The starting design was an 88-residue minibinder that lay against a TetR family transcriptional regulator from Cytophagales, using its third and fourth helices and the loop after them.

Target sequence: MEVVERKQRTREQTRTGILQTAKDIARREGWQAVSIRKIADAIEYSAPVVYDYFDSKDRLLDEVRNEGFRHLRQEYERLVKLYRDPEKLLYEISLVQWQFAVQQPELYQVMYNLNGANCQVSLDESDEMKTVNEIVSRIIFSFIPKSAESIRRLYFEWWATSHGLITLGLLLRGQQPIDTSEQIYRETLRRFIRNLR

Starting design: NKLLKKVLKLIKKIGKMPPEEREEPLKKLVKMMKKLMKQSSPEERDEFLRIIFRLIFQLLDPDDFAYVVNEYYKDLGDEPIFPYRRRR

The predicted pose of the binder on its target:
């Protein structure tokens, strides 16, 4: 029992280390620079050992993408428990999305296929992504949509507003203080939500 | 509006019930909502839906919310807005 549990803990630690190394390389050099061999070299393992955990870069990117949506799901579920006012809740969700993107841009890039972080394995929404979308859609629906089409349109408007400002904020990092971009984001999302009817 | 008040009272009652007992009251809720909207003007429908779904959001769980939305909109030719999830 102890040997089996130690072996499984070591395997999970190695798997986590592989993922963290990939994210560290991506943060420094971009996702296009990430490869199984480069990860293996960085953690002093052979490439076959890393392939035992992830049989392709796309499988590794898919796991990083799922990690990102899992984080958002957990934060959104926490916020749902704290806020009963759907307008306030949508604003708080928008802030979590901004904070996540600024704090972990390498995950955000994989989640939305940005900056060379294209995941080719996942053609369908994951369970984590579906849950995140359902939470946001339910909140937006409470602003009086009449139909599924109206919900999809309002969700797209909110997402485009949030994602657009996040993407611009990340792009302009170094040219404009991030606090200025965050202030614009907060004010824009506050106005957007107020005008949802 | 007398029917709206009955709808709101039913929502509050469902919110106090154990989740496993909510199926039949939720079906009744959807029927009463459809009746209310059928007798209402377009402007009244928008206002009533806002009031109703805000209260459902506040008092009922996400599975109940999804059920009511999907069943209310089912006959409008739309795809389900939310996947059905059963409490396990």
């Amino acid at each position: 029992m102890e040997v089996v549990e130690r072996k499984q803990r070591t395997r999970e630690q190695t798997r986590t280390g592989i993922l963290q190394t990939a994210k560290d390389i991506a943060r420094r050099e971009g996702w296009q620079a990430v490869s199984i061999r480069k990860i293996a070299d960085a953690i002093e393992y052979s490439a076959p050992v890393v392939y035992d955990y992830f049989d392709s870069k796309d499988r590794l990117l898919d796991e990083v993408r799922n990690e990102g949506f899992r984080h958002l799901r957990q934060e959104y579920e926490r916020l749902v428990k704290l806020y009963r006012d759907p307008e306030k809740l949508l604003y708080e969700i928008s802030l979590v999305q901004w904070q996540f993107a600024v704090q972990q841009p390498e995950l955000y890039q994989v989640m939305y296929n940005l900056n060379g972080a294209n995941c080719q394995v996942s053609l369908d929404e994951s369970d984590e992504m579906k849950t995140v979308n359902e939470i946001v859609s339910r909140i937006i629906f409470s602003f009086i949509p009449k139909s599924a089409e109206s919900i999809r349109r309002l969700y797209f408007e909110w997402w485009a507003t949030s994602h657009g400002l996040i993407t611009l904020g990340l792009l302009l990092r170094g040219q404009q203080p991030i606090d200025t971009s965050e202030q614009i984001y907060r004010e824009t999302l506050r106005r957007f939500i107020r005008n949802l009817r | 509006n007398k029917l709206l008040k009955k709808v709101l009272k039913l929502i509050k009652k469902i919110g106090k019930m154990p989740p496993e007992e909510r199926e039949e009251p939720l079906k009744k809720l959807v029927k009463m909502m459809k009746k209310l909207m059928k007798q209402s003007s377009p402007e009244e429908r928008d206002e009533f839906l806002r009031i109703i779904f805000r209260l459902i959001f506040q008092l009922l769980d996400p599975d109940d919310f999804a059920y009511v939305v999907n069943e209310y909109y089912k006959d409008l030719g739309d795809e389900p807005i939310f996947p059905y999830r059963r409490r396990r």

The binder's Phe53, Phe65, Val69, Tyr73 and Ile81 gathered around target Phe141, while its Phe57, Pro62, Phe65 and Phe82 met target Arg138. At the edges, binder Arg54 and Gln58 reached target Pro86 and Arg84 respectively, and binder Arg85 formed a salt bridge with target Glu134. All structures and binding effects here came from computer models, and none was measured.

The first binder mutation, Asp46Gly, gave a predicted loss. The aspartate, in helix 3, had lightly touched target Lys146, and the variant could not be placed reliably on the target. Glycine may have weakened the helix or removed a useful attraction to the lysine.

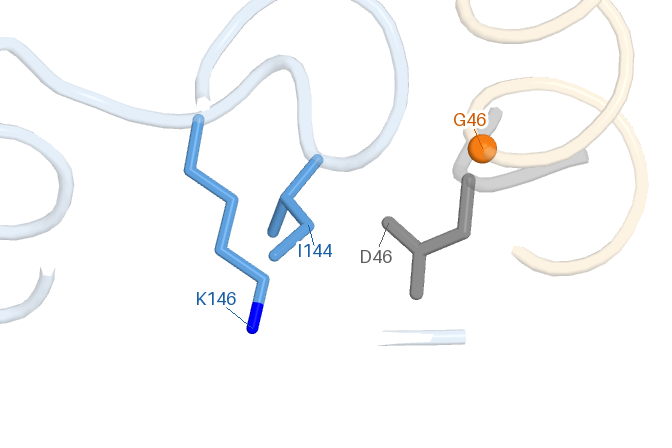
Asp46Gly near target Ile144 and Lys146, with the old side chain gray, the new one orange and target residues blue. These views use one predicted model apiece and draw its polar contacts as dashes; the text follows the consensus of the predictions, so the two can differ.

Tyr73Met left predicted binding about level. In helix 4, tyrosine had rested against target Phe141 and Lys146 and hydrogen-bonded to the backbone of target Pro145. Methionine only brushed target Phe141, Lys146 and Ser147, suggesting that the ring and its hydrogen bond were replaceable.

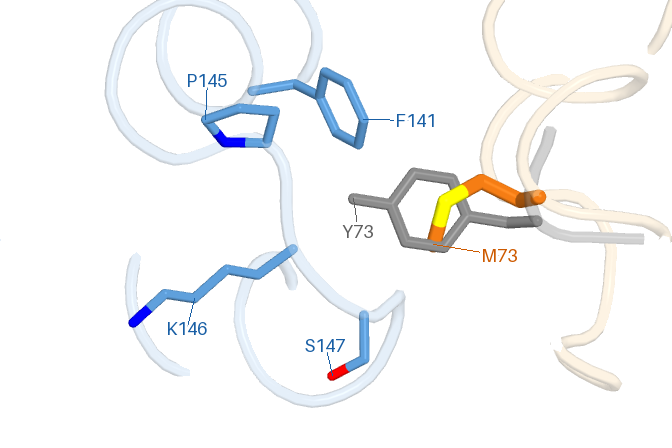
Tyr73Met with target Phe141, Pro145, Lys146 and Ser147.

Leu76Gln also made no appreciable predicted difference. Neither side chain held a lasting target contact from this helix 4 position, which probably explained the tolerance for a polar residue.

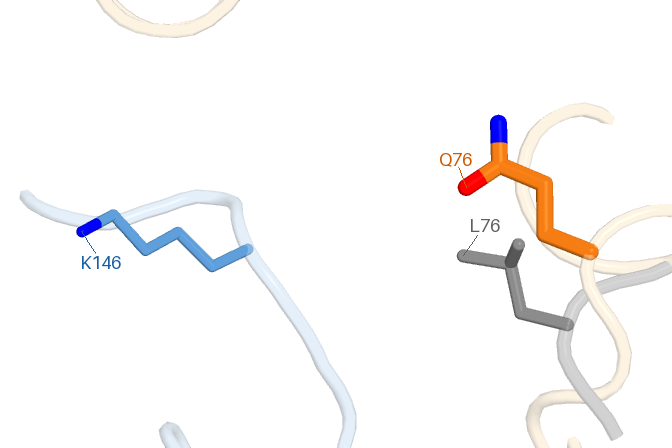
Leu76Gln with target Lys146.

A predicted loss followed Arg50Met. The arginine in helix 3 had only grazed target Ile144, yet the methionine variant had no dependable binding pose. Methionine lacks arginine's charged, hydrogen-bonding tip, which may have mattered more than that faint contact implied.

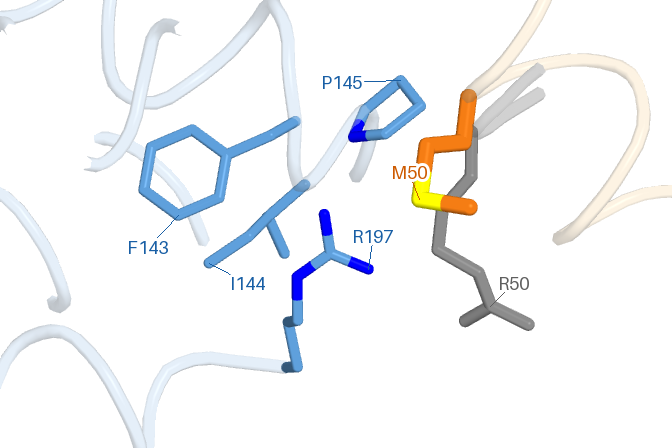
Arg50Met with target Phe143, Ile144, Pro145 and Arg197.

Pro62Leu produced a predicted loss too. Proline had sat against target Arg138 from helix 4, and with leucine the model did not settle on a pose. The larger side chain may have fitted poorly, or the helix may have needed proline's constrained backbone.

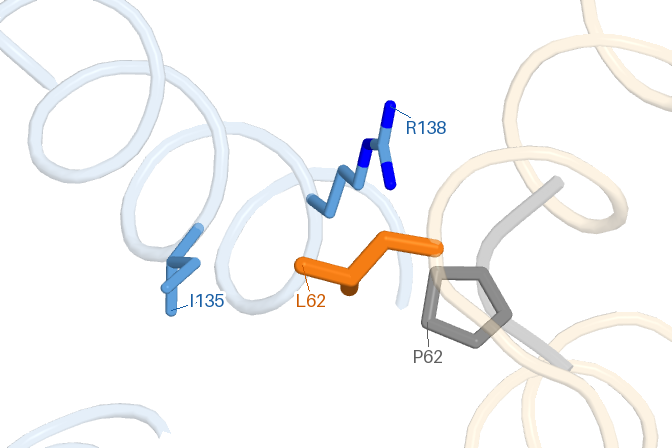
Pro62Leu with target Ile135 and Arg138.

Tyr73Leu brought a predicted gain and became the parent. Leucine gave up tyrosine's hydrogen bond and only skimmed target Lys146 and Ser147, but binder Phe65 now also reached target Ser142. Since methionine had brought no gain, leucine's compact, branched shape may have helped the neighboring residues settle.

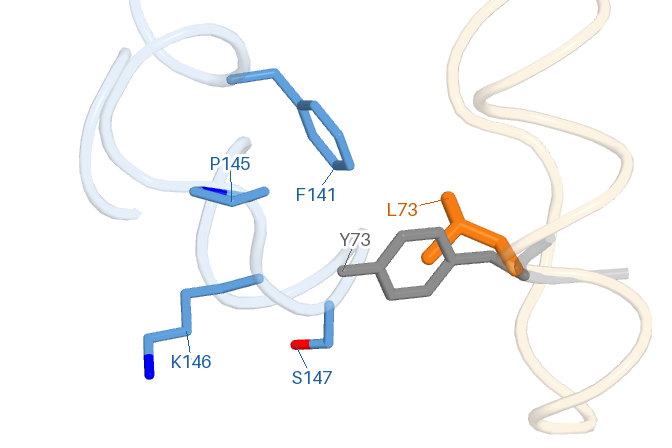
Tyr73Leu with target Phe141, Pro145, Lys146 and Ser147.

Against this new parent, Leu73His was a predicted loss. Histidine leaned on target Phe141, and binder Gln58 gained a backbone hydrogen bond to target Arg84. However, binder Asp78 lost its hydrogen bond to the backbone of target Ala148, and binder Ile81 left target Ile151. The polar ring seemed to reach Phe141 at the expense of the binder's loop.

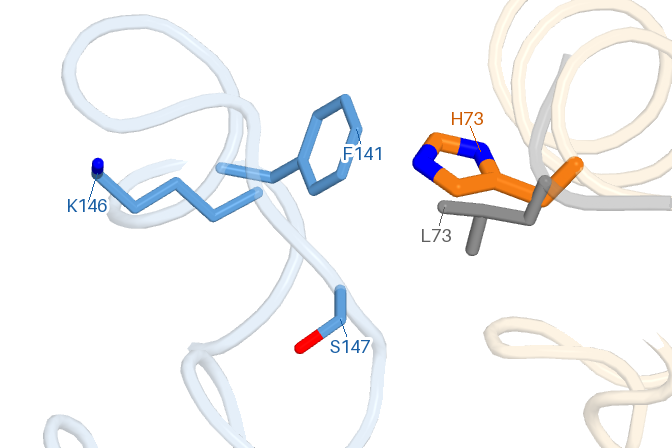
Leu73His with target Phe141, Lys146 and Ser147.

Phe65Leu caused a large predicted loss. From helix 4, the phenylalanine had spanned target Arg138, Phe141 and Ser142, and without it no reliable pose emerged. Leucine is also hydrophobic, but it probably lacked the broad, flat face needed to cover this central patch.

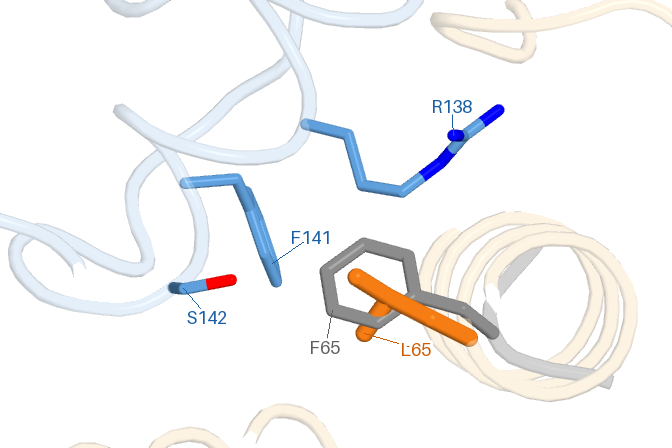
Phe65Leu with target Arg138, Phe141 and Ser142.

Predicted binding was essentially unchanged by Phe82Gly. The ring had lain on target Ser137 and Arg138, whereas glycine left the loop just brushing target Glu134 and Arg138. Binder Phe57 and Pro62 lost contact with target Arg138, and binder Gln58 lost its hydrogen bond to target Arg84. Meanwhile, binder Arg54 formed a salt bridge with target Glu87, binder Phe57 reached target Pro86, and binder Ile81 reached target Ser137. These shifts may have balanced out, and the parent kept its phenylalanine.

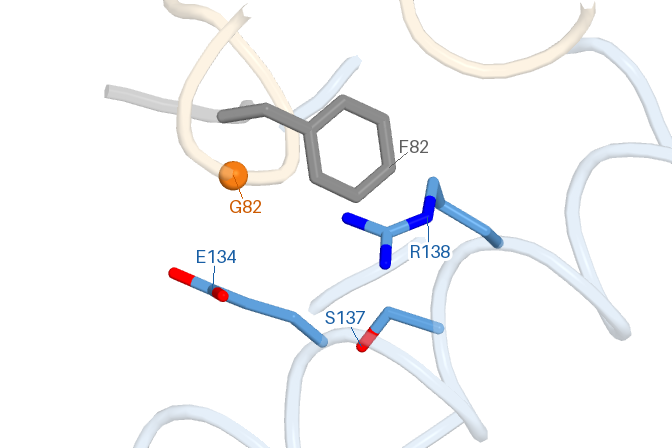
Phe82Gly with target Glu134, Ser137 and Arg138.

With Glu79Leu came a large predicted loss. Both side chains made only glancing contact with target Ala148 from the loop, though binder Asp46 lost a salt bridge to target Lys146. The contacts did not explain so large an effect, but this position may have needed a polar or acidic residue.

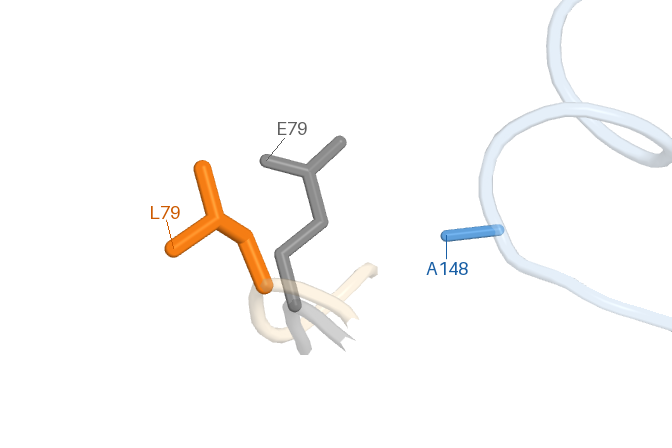
Glu79Leu with target Ala148.

Leu49Ile yielded a predicted gain and was carried forward. Both isomers rested on target Pro145 from helix 3, but binder Tyr72 now joined the group around target Phe141. Branching closer to the backbone may have subtly adjusted how the helices sat. The salt bridge from binder Asp46 to target Lys146 disappeared here too, so it was evidently dispensable.

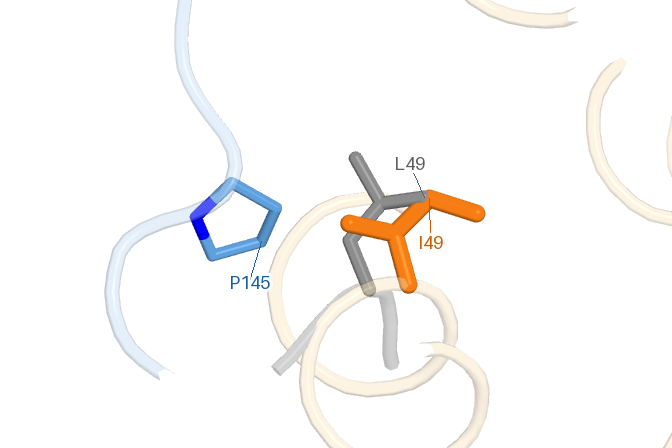
Leu49Ile with target Pro145.

Ile81Leu added a further predicted gain, making this variant the parent. Like isoleucine, leucine reached from the loop to target Phe141, Ala148 and Ile151, and binder Glu79 now sat more closely on target Ala148. Leucine's shape probably suited this hydrophobic patch better and drew the loop in.

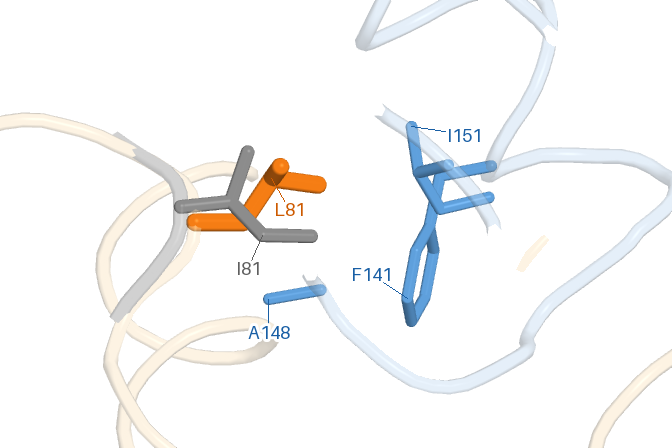
Ile81Leu with target Phe141, Ala148 and Ile151.

Arg54Lys was neutral in the predictions and was not kept. In helix 3, arginine had touched target Pro86 and formed a salt bridge with target Asp85, but it also lay near the like-charged target Arg197. Lysine retained only the proline contact, so losing an attraction and a repulsion together may have evened out.

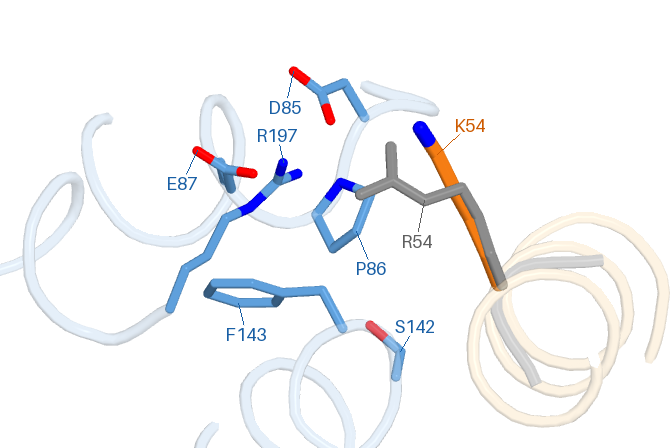
Arg54Lys with target Asp85, Pro86, Glu87, Ser142, Phe143 and Arg197.

Phe57Ser resulted in a predicted loss. The helix 3 phenylalanine had nestled among target Leu89, Arg138, Ile139 and Ser142, while serine scarcely reached Ser142 alone. A small polar side chain presumably left this largely hydrophobic site unfilled.

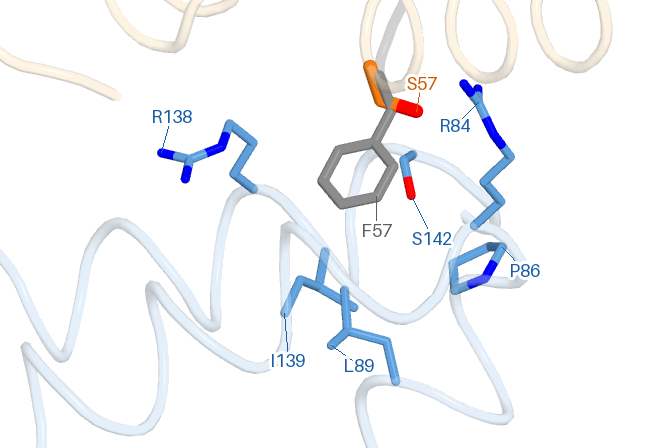
Phe57Ser with target Arg84, Pro86, Leu89, Arg138, Ile139 and Ser142.

Asp78Gln brought neither a clear predicted gain nor a loss, and the parent stayed. Glutamine kept the loop's contact with target Ser147 but dropped the hydrogen bond to the backbone of target Ala148. Binder Glu79 also lost its contact with target Ala148 and a salt bridge to target Arg152. These links apparently contributed little on balance.

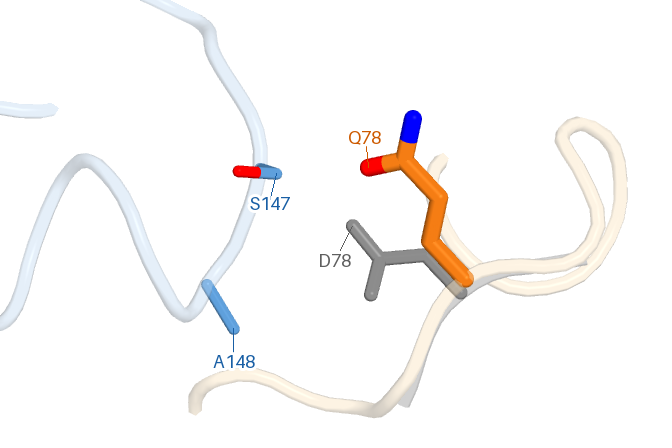
Asp78Gln with target Ser147 and Ala148.

For Pro62Ile, the result was a predicted loss. Isoleucine kept proline's contact with target Arg138 and added target Glu134, but binder Pro83 lost its own contact with that glutamate. Binder Arg54 also moved away from target Asp85 and Arg197. As with leucine, extra bulk or a freer backbone may have disturbed the fit.

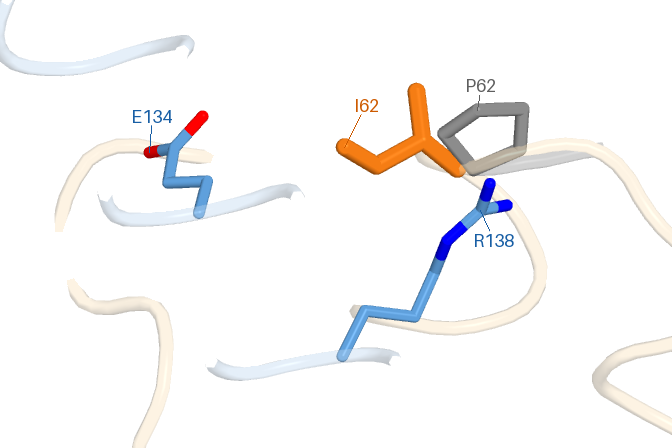
Pro62Ile with target Glu134 and Arg138.

Glu24Lys had no clear predicted effect. Neither residue made a persistent target contact from helix 2, although binder Glu79 slipped off target Ala148. The charge reversal was probably too far from the interface to matter.

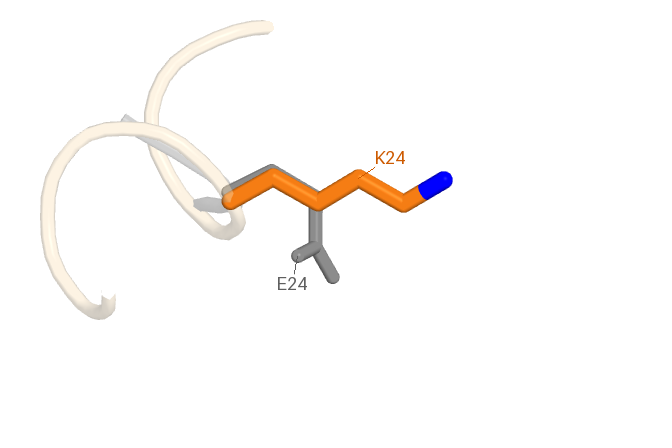
Glu24Lys, with no target residue close enough to be drawn.

The best design overall carried Leu49Ile + Tyr73Leu + Ile81Leu. It showed a large predicted gain over the start, and its interface was modelled with confidence.

Final design: NKLLKKVLKLIKKIGKMPPEEREEPLKKLVKMMKKLMKQSSPEERDEFIRIIFRLIFQLLDPDDFAYVVNEYLKDLGDEPLFPYRRRR

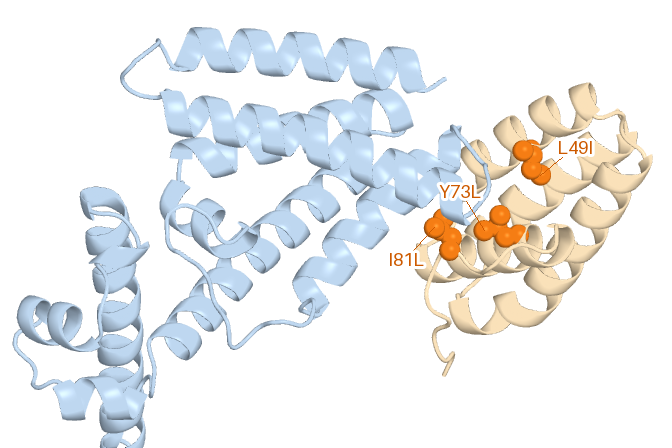
The whole final complex, with the target pale blue, the binder pale orange and the side chains that differ from the start as orange spheres.

For this target, the predictions favored a hydrophobic core around its Phe141 and Arg138, anchored by large rings at binder positions 57 and 65. Binder Phe53, Val69 and Tyr72 also lined target Phe141, though they were never varied. The gains came from reshaping the binder's surrounding hydrophobic residues: isoleucine at 49 against target Pro145, leucine at 73 beside target Phe141, and leucine at 81 against target Phe141, Ala148 and Ile151.

The predictions also favored keeping binder Pro62, Asp46, Glu79 and Arg50, the last of which hydrogen-bonded to the backbone of target Phe143 in the final model. Binder positions 24, 54, 76, 78 and 82 tolerated the one substitution tried at each. The changes to avoid in the binder were shrinking Phe57 or Phe65, putting a bulky aliphatic residue at 62, histidine at 73 or glycine at 46, and replacing the charges at 50 or 79 with hydrophobic side chains.